# Mutating a minibinder against a very-short-patch-repair endonuclease

The target is a very-short-patch-repair endonuclease from Actinomycetes.

Target sequence: MAKRRRDHEAGYVLDLIDSLLDEPSAREHRFDWLRGDPGKSGRTVRLPVDAYWPDRALVVEVYERQHDEAVAHFDKPDRLTVSGVHRGEQRRLYDERRRTLVPAHGLTLLIVRTSQLTVDARGRLVRDVESDTATLRTLVEGALAAPGRVHENTPT

Starting binder: DEEFDDFLNSILSQFLSFLGSSGISYEDFEITEESIDQMVKQYKKYSKNMDKKDEKEFKKSFRKFMKENKGYSALQIMMQFLVYYHNKKNQ

Backbone model:
């Protein structure tokens, strides 16, 4: 059984939403109509979404702090970033596909940023279940009240 | 339907590329009669059985869909309509 090596923050958030909705989500769900660009071989692969609740027609994507301004900056050996820069740009384009195609198929997309929950001074989740659940309840209820749209709370 | 899914992703990729190269924010993009004509043209490439009556129905349906779906970006309306129209024809 494979486990994520590190950060379980997305899993924590999604588990709370499962509890709120009293419905288990399909994690890393792949819709046939949501695909990446063809690679060098000409093949496309389906792109995952973080979680999908079929009975609510709801998709959630959890954006963690690192999602933001990853600057492939500077001459560090993670010039992996030449690849990472390409992956960062590709990630933004794929996020745009999710934002467009999920509602196009009659589903609701809620984007949850971990910074909207209780975080410490470094931006890491404190995991205050009561306060986080209250926040997530508000976000999920707002999304379900206006279905078939993208809901993202932009704190800026 | 794999063929439709490929068409949909291809047309979305083309629109995103066009907007990027033109410097137009997709939020500033507005649907015009030319946009509607272009949508018909692209859908005809996918659906090879579309006659003139079908084209008129497509445009009429699209204009109705636009009126009923205010509050979405033009790109979202276009993609939502393609999915809606495709599903309607395959009921």
């Amino acid at each position: 059984m494979a486990k994520r090596r590190r950060d379980h923050e997305a899993g924590y958030v999604l588990d709370l939403i499962d509890s709120l909705l009293d419905e288990p989500s399909a994690r890393e769900h792949r819709f046939d109509w949501l695909r990446g660009d063809p690679g060098k071989s000409g093949r496309t692969v389906r792109l995952p979404v973080d979680a999908y609740w079929p009975d609510r027609a709801l998709v959630v994507e959890v954006y963690e702090r690192q999602h933001d301004e990853a600057v492939a900056h500077f001459d560090k050996p993670d010039r992996l970033t030449v690849s990472g820069v390409h992956r960062g740009e590709q990630r933004r384009l794929y996020d745009e596909r999710r934002r467009t195609l999920v509602p196009a198929h009659g589903l609701t997309l809620l984007i949850v940023r971990t910074s909207q929950l209780t975080v410490d001074a470094r931006g890491r989740l404190v995991r205050d279940v009561e306060s986080d659940t209250a926040t997530l309840r508000t976000l999920v209820e707002g999304a379900l009240a206006a279905p078939g749209r993208v809901h993202e709370n932009t704190p800026t | 339907d794999e063929e439709f899914d490929d068409f949909l992703n291809s047309i979305l990729s083309q629109f995103l590329s066009f907007l990027g190269s033109s410097g137009i924010s997709y939020e500033d993009f507005e649907i015009t009669e030319e946009s509607i004509d272009q949508m018909v043209k692209q859908y005809k490439k996918y659906s090879k059985n579309m006659d003139k009556k079908d084209e008129k129905e497509f445009k009429k349906s699209f204009r109705k869909f636009m009126k009923e779906n205010k509050g979405y970006s033009a790109l979202q309306i276009m993609m939502q309509f393609l999915v809606y129209y495709h599903n309607k024809k395959n009921q």

Every structure and binding effect described here is computed, and none is measured.

## 1. Leu75Val and Val83Ile

Q: In the binder's helix 4, Leu75 grazes target Thr100, while Val83 rests against target Ala104 and His105. What happens with Leu75Val and Val83Ile?

A: Predicted affinity increases, and this variant becomes the current lead. Both positions keep their partners. Elsewhere, binder Asp6 and Tyr26 gain hydrogen bonds to target Thr44 and Thr100 respectively, and binder Asn9 settles against target Arg35. The larger isoleucine may fill its space better, though neither mutation is tested alone.

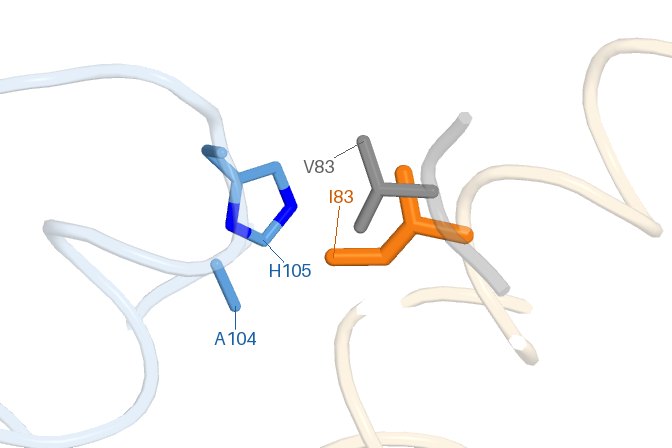
Val83Ile beside target Ala104 and His105, with the old side chain gray, the new one orange and target residues blue. In every panel, a dashed line is a polar contact in that particular model; some don't hold up in repeat predictions, and the text doesn't count them.

## 2. Tyr72Lys

Q: Binder Tyr72, in a loop, lies against target Arg149. How does Tyr72Lys fare?

A: It ranks better and is carried forward. Lys72 has no lasting target contact, but binder Glu2 and Asp5 now meet target Arg35, Glu2 through a salt bridge. Releasing the loop may let helix 1 seat more favorably.

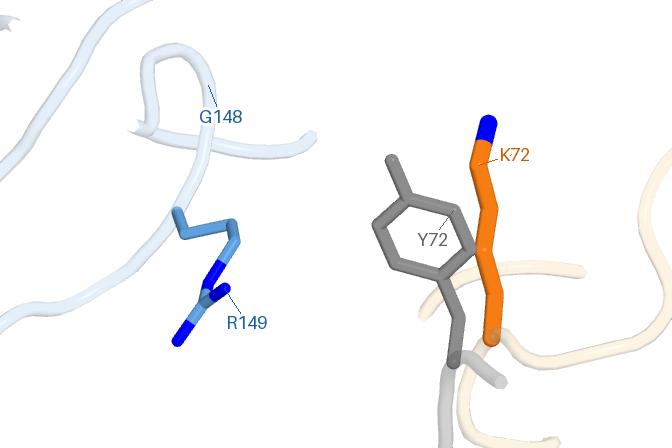
Tyr72Lys with target Gly148 and Arg149.

## 3. Glu2Asn, Asp6Glu and Leu12Met

Q: In helix 1, binder Glu2 and Asp6 form salt bridges with target Arg35, and Asp6 hydrogen-bonds to target Thr44. Binder Leu12 nestles among target Arg97, Thr100 and Leu101. What do Glu2Asn, Asp6Glu and Leu12Met do together?

A: Predicted affinity falls sharply, so the current lead stays. The variant cannot be placed reliably on the target. A lost charge, a longer acid or a more flexible hydrophobic side chain could each contribute.

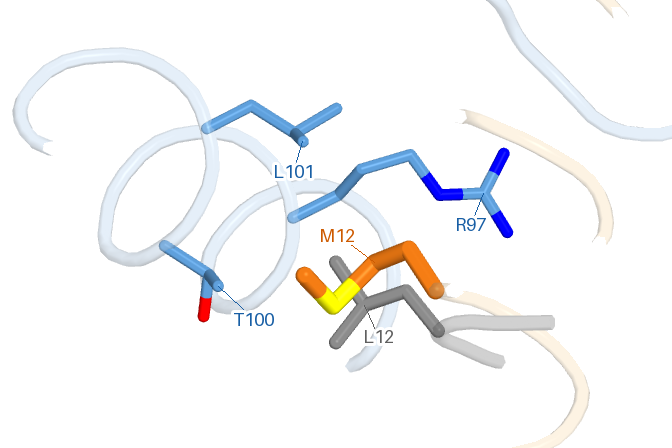
Leu12Met with target Arg97, Thr100 and Leu101.

## 4. Asp6Asn, Leu12Arg and Ile83Gln

Q: Binder Asp6 pairs with target Arg35, Leu12 sits against the patch around target Leu101, and Ile83 covers target Ala104 and His105. What follows from Asp6Asn, Leu12Arg and Ile83Gln?

A: The variant ranks far worse and is dropped. No dependable binding arrangement emerges. Neutralizing an acid while making two hydrophobic contacts polar or charged plausibly undermines both helices' hold.

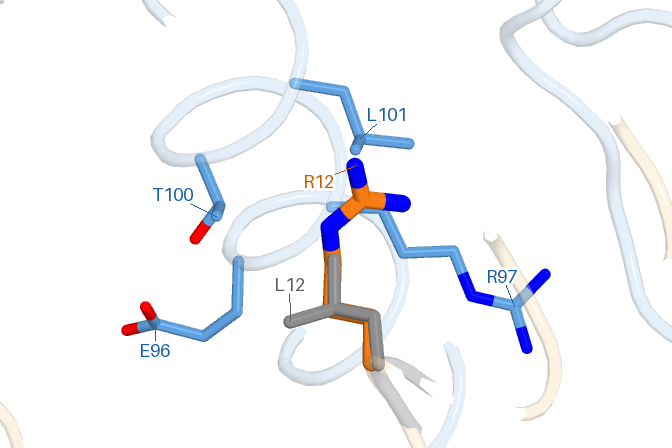
Leu12Arg, overlaid on the current lead's pose, with target Glu96, Arg97, Thr100 and Leu101.

## 5. Glu2Asp and Met79Lys

Q: Binder Glu2 pairs with target Arg35, and Met79 in helix 4 leans on target Leu101. How do Glu2Asp and Met79Lys compare with the current lead?

A: They are predicted to weaken binding greatly, and the binder's placement becomes uncertain. Glu2Asp keeps its charge, so burying a lysine against leucine seems the likelier cause, though the effects are not separated.

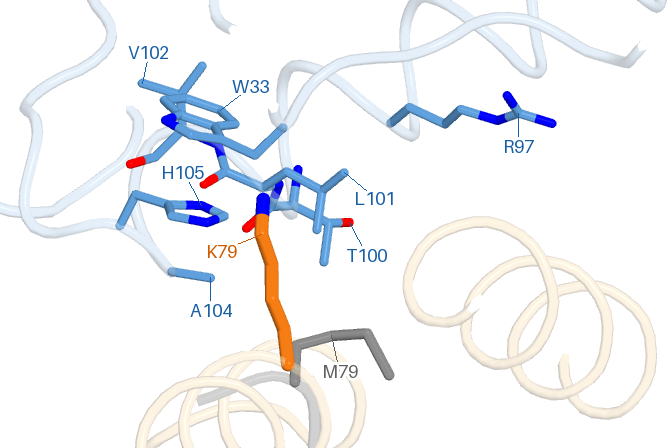
Met79Lys, overlaid on the current lead's pose, with target residues including Trp33, Thr100 and Leu101.

## 6. Asn9Asp and Leu16Glu

Q: In helix 1, binder Asn9 hydrogen-bonds to the backbone of target Trp33 and Arg35, while Leu16 brushes target Glu96. What is the effect of Asn9Asp with Leu16Glu?

A: Predicted affinity decreases steeply, with no convincing complex. Aspartate lacks the amide that lets asparagine donate hydrogen bonds, and binder Glu16 may repel target Glu96. Either could matter.

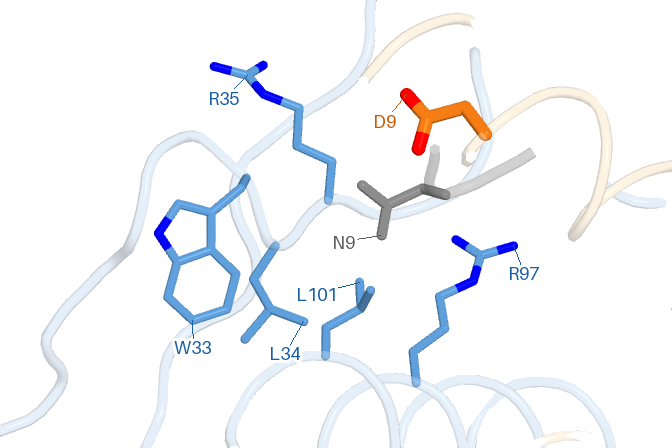
Asn9Asp with target Trp33, Leu34, Arg35, Arg97 and Leu101.

## 7. Lys72Tyr and Ile83Ala

Q: Binder Lys72 has no regular partner, and Ile83 contacts target Ala104 and His105. What happens when Lys72Tyr accompanies Ile83Ala?

A: The variant underperforms badly in silico. Tyr72 hydrogen-bonds to the backbone of target Val150, and Ala83 reaches only Ala104. The binder shifts, so its Glu2 loses target Arg35 and its Asp5 leaves target Asp32 for Leu101 and His105. Lost bulk at position 83 may permit this slide, but the variant also reverses a favorable loop mutation.

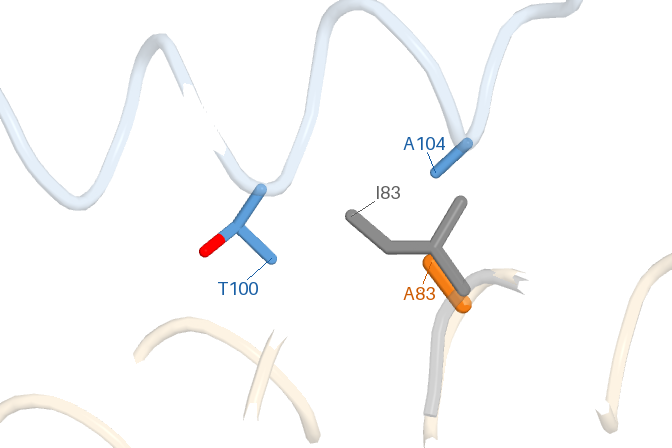
Ile83Ala with target Thr100 and Ala104, the earlier binder overlaid on the new pose.

## 8. Gln76Arg and Gln80Ser

Q: In helix 4, binder Gln76 hydrogen-bonds to the backbone of target Thr100 and Ala104 and touches Pro103 and Ala104. Binder Gln80 also rests on Ala104. How do Gln76Arg and Gln80Ser fare?

A: Predicted affinity falls a long way. Arg76 retains Pro103 but loses the hydrogen bonds, Ser80 hardly reaches Ala104, and helix 1 loses some packing. The glutamines probably fit this stretch of target helix through their length and amide groups.

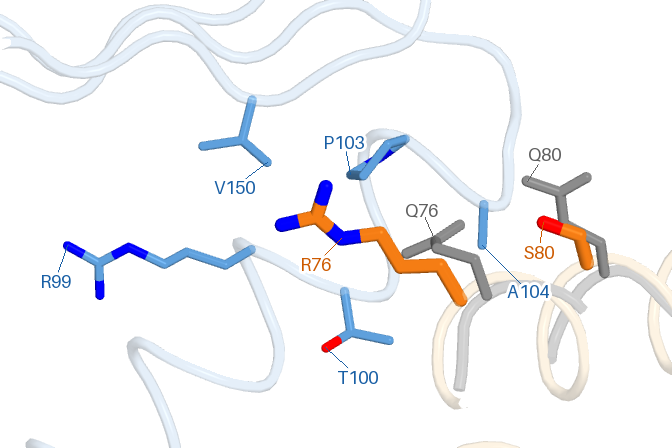
Gln76Arg and Gln80Ser with target residues including Thr100, Pro103 and Ala104.

## 9. Glu2Tyr and Asn9Tyr

Q: Binder Glu2 pairs with target Arg35, and Asn9 holds the backbone of the same target loop. What do Glu2Tyr and Asn9Tyr bring?

A: The pair ranks far worse, without a trustworthy bound structure. An aromatic ring may be too bulky for the space Asn9 occupies, and Tyr2 cannot form a salt bridge.

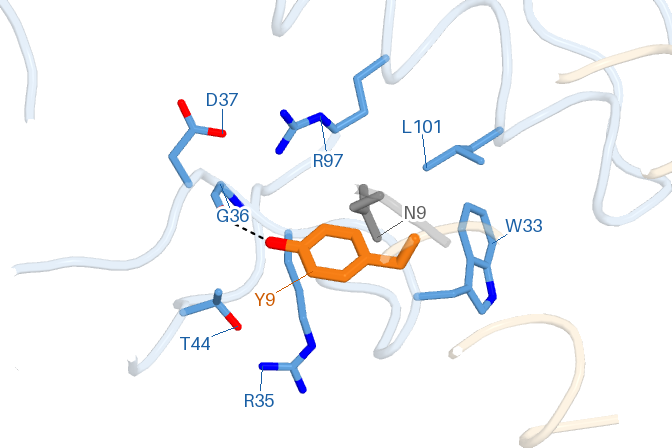
Asn9Tyr with target residues including Trp33, Arg35 and Arg97.

## 10. Glu2Met and Leu8Pro

Q: Binder Glu2 meets target Arg35, and Leu8, within helix 1, touches target Leu101. What results from Glu2Met and Leu8Pro?

A: Predicted affinity decreases greatly, and how the binder would sit is unclear. Proline lacks a backbone NH and probably distorts the helix, while removing the charge at position 2 may add to the cost.

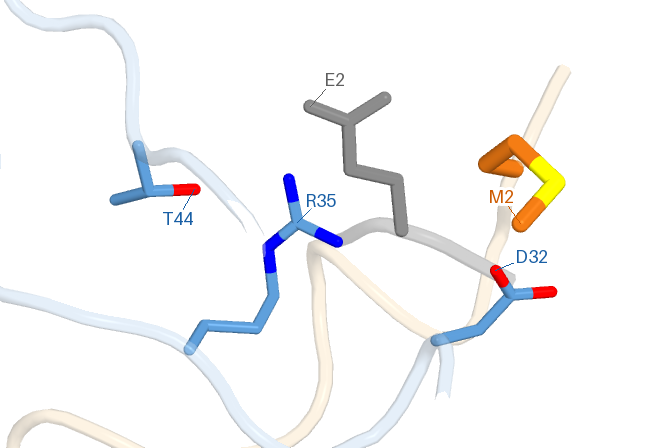
Glu2Met, overlaid on the current lead's pose, with target Asp32, Arg35 and Thr44.

## 11. Asn9Asp and Tyr26Leu

Q: Binder Asn9 bonds to the target backbone at Trp33 and Arg35, and Tyr26, in a binder loop, hydrogen-bonds to target Thr100. How does Asn9Asp perform alongside Tyr26Leu?

A: This variant underperforms heavily in silico and finds no reliable position. Leucine cannot replace the tyrosine hydroxyl. Since both variants containing Asn9Asp fare poorly, the lost amide is a suspect, although that mutation is not isolated.

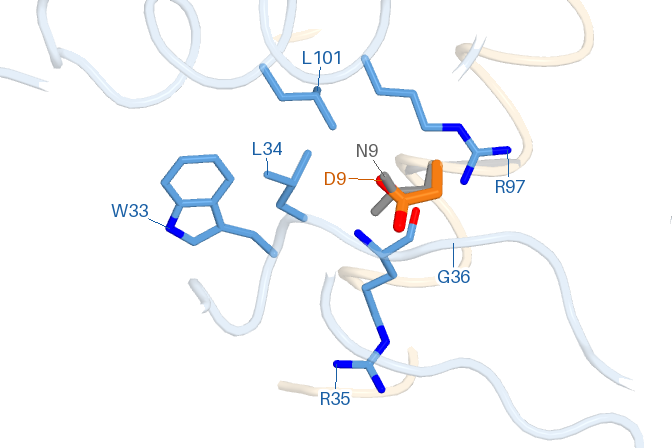
Asn9Asp, overlaid on the current lead's pose, with target residues including Trp33, Arg35 and Arg97.

## 12. Asp5Phe and Leu16Arg

Q: In helix 1, binder Asp5 lies against target Asp32, Trp33 and Arg35, and Leu16 just reaches target Glu96. What do Asp5Phe and Leu16Arg change?

A: The variant ranks worse. Phe5 keeps Asp32 and Trp33, while Arg16 contacts target Leu93 and forms a salt bridge with Glu96. However, binder positions 2 and 5 lose packing against Arg35, and binder Tyr26 loses its hydrogen bond. These losses may outweigh the new salt bridge.

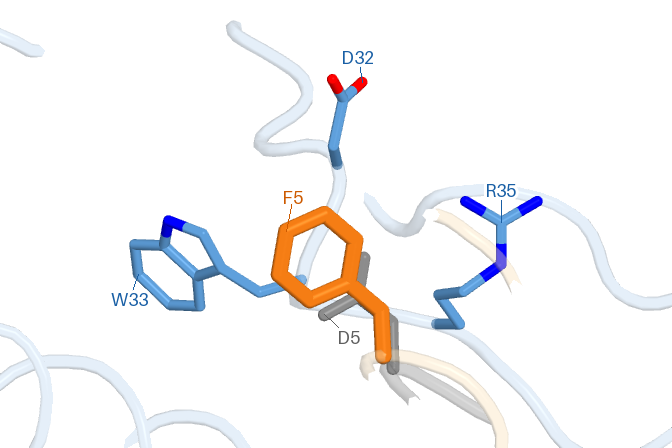
Asp5Phe with target Asp32, Trp33 and Arg35.

## 13. Asn9Gln

Q: Besides bonding to the target backbone, binder Asn9 fits against target Arg35 and Arg97. What does Asn9Gln do alone?

A: It is predicted to weaken binding severely, leaving no well-defined complex. Glutamine keeps the amide but adds a methylene group, which suggests that the backbone hydrogen bonds depend on asparagine's exact reach.

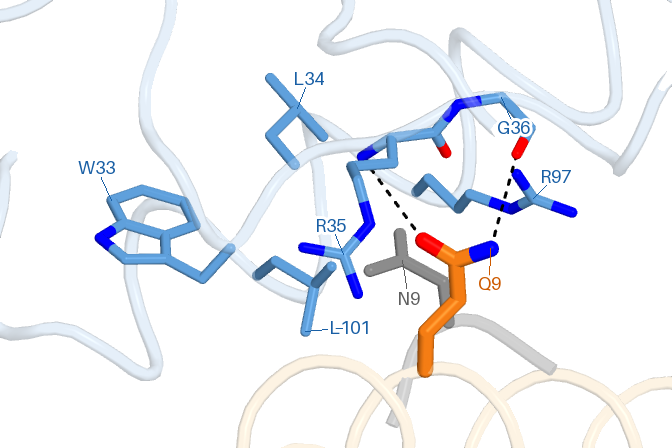
Asn9Gln with target residues including Trp33, Arg35 and Arg97.

## 14. Leu12Ala

Q: Binder Leu12 sits among target Arg97, Thr100 and Leu101. How does Leu12Ala compare?

A: Predicted affinity falls sharply. Ala12 only skims Thr100, and binder Asp5 loses contact with target Arg35. Leucine appears to supply hydrophobic bulk that a methyl group cannot. The earlier methionine and arginine variants hint that shape and polarity matter too.

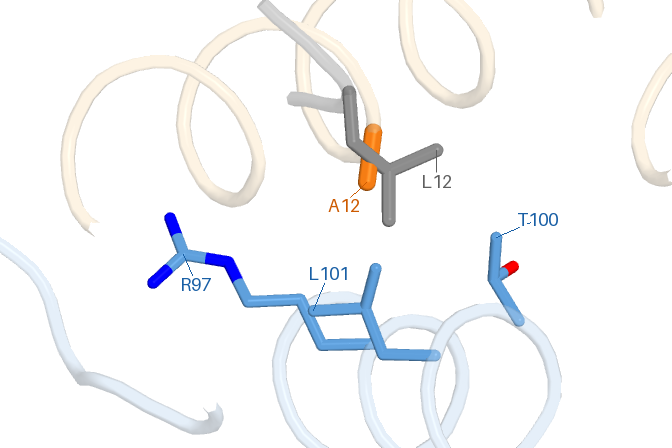
Leu12Ala with target Arg97, Thr100 and Leu101.

## 15. Tyr26Glu

Q: Binder Tyr26 hydrogen-bonds from its loop to target Thr100. What is the effect of Tyr26Glu?

A: Predicted affinity decreases. The hydrogen bond disappears, Glu26 sits near target Glu96, and helix 1 loses some packing against target Arg35 and Arg97. Repulsion between the two acids is a likely contributor.

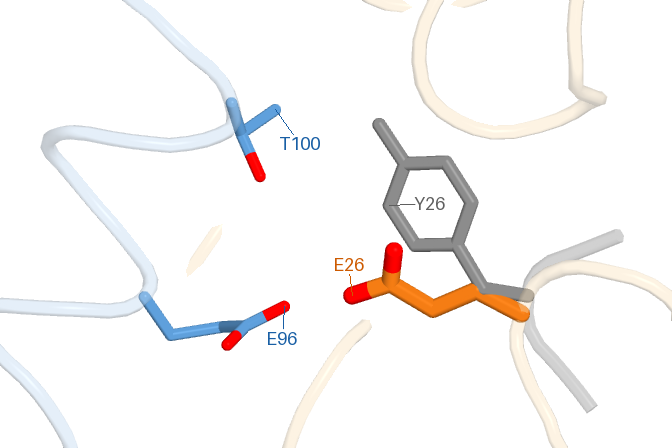
Tyr26Glu with target Glu96 and Thr100.

## 16. Ser17Lys, Gly20Glu and Val75Leu

Q: Binder Ser17 and Gly20 in helix 1 have no persistent target contacts, and Val75 lightly touches target Thr100. What happens with Ser17Lys, Gly20Glu and Val75Leu?

A: The variant outperforms the current lead in silico and replaces it. Lys17 forms a salt bridge with target Asp37, Glu20 forms one with target Arg92, and both lie against target Leu93. Leu75 still only grazes Thr100. Binder Ser13 gains a hydrogen bond to Asp37 and binder Tyr26 meets target Glu96, while the start of helix 1 loses some packing. Extending the interface with complementary charges probably helps, though no mutation can be credited alone.

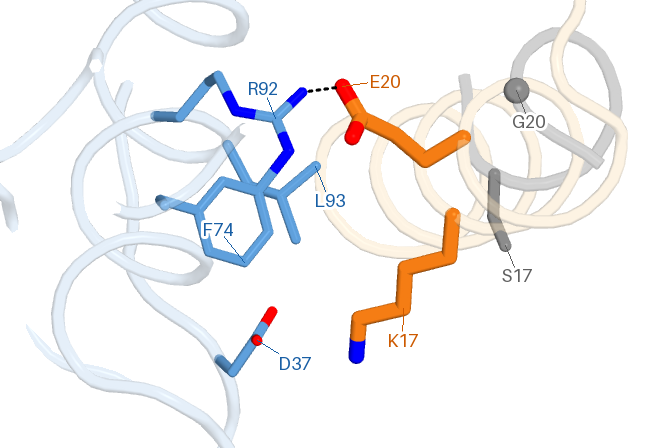
Gly20Glu and Ser17Lys with target Asp37, Phe74, Arg92 and Leu93.

## The resulting design

Variant 16 is the best overall and ranks far better than the starting binder, with a confidently predicted interface. It carries Ser17Lys, Gly20Glu, Tyr72Lys and Val83Ile, and position 75 is leucine again.

Final binder: DEEFDDFLNSILSQFLKFLESSGISYEDFEITEESIDQMVKQYKKYSKNMDKKDEKEFKKSFRKFMKENKGKSALQIMMQFLIYYHNKKNQ

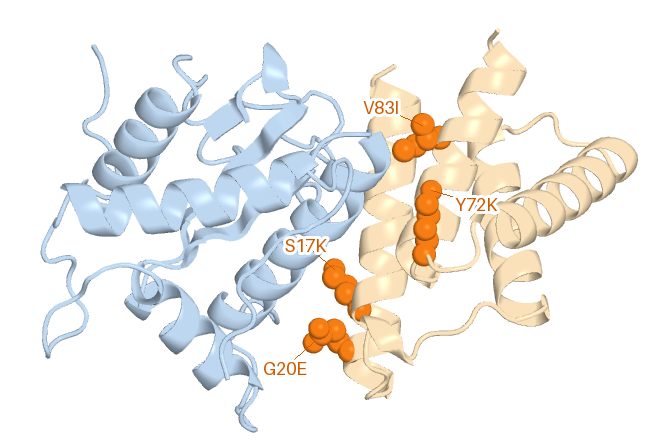
The whole final complex, with the target pale blue, the binder pale orange and side chains that differ from the start as orange spheres.

## What this target wants from a binder

The predictions favor a binder whose helix 1 spans the target's Asp32 to Asp37 loop and its helical surface from Arg92 to Leu101. The clearest preferences, each backed by a single mutation, are binder Asn9, whose short amide reaches the loop backbone, and Leu12, which supplies hydrophobic bulk. Around them, the best design matches charges, pairing binder Asp6 with target Arg35, binder Lys17 with target Asp37, and binder Glu20 with target Arg92.

On helix 4, the predictions favor glutamines at 76 and 80 and sizable hydrophobic side chains at 79 and 83, facing target Thr100 to His105, though this evidence comes from combined mutations. In the binder's loops, they prefer tyrosine to glutamate at 26 and lysine to tyrosine at 72.

The computed results argue against lengthening Asn9, shrinking Leu12 or placing an acid near target Glu96. More tentatively, they disfavor proline within helix 1, charges at hydrophobic contacts, and a small or polar side chain at binder position 83.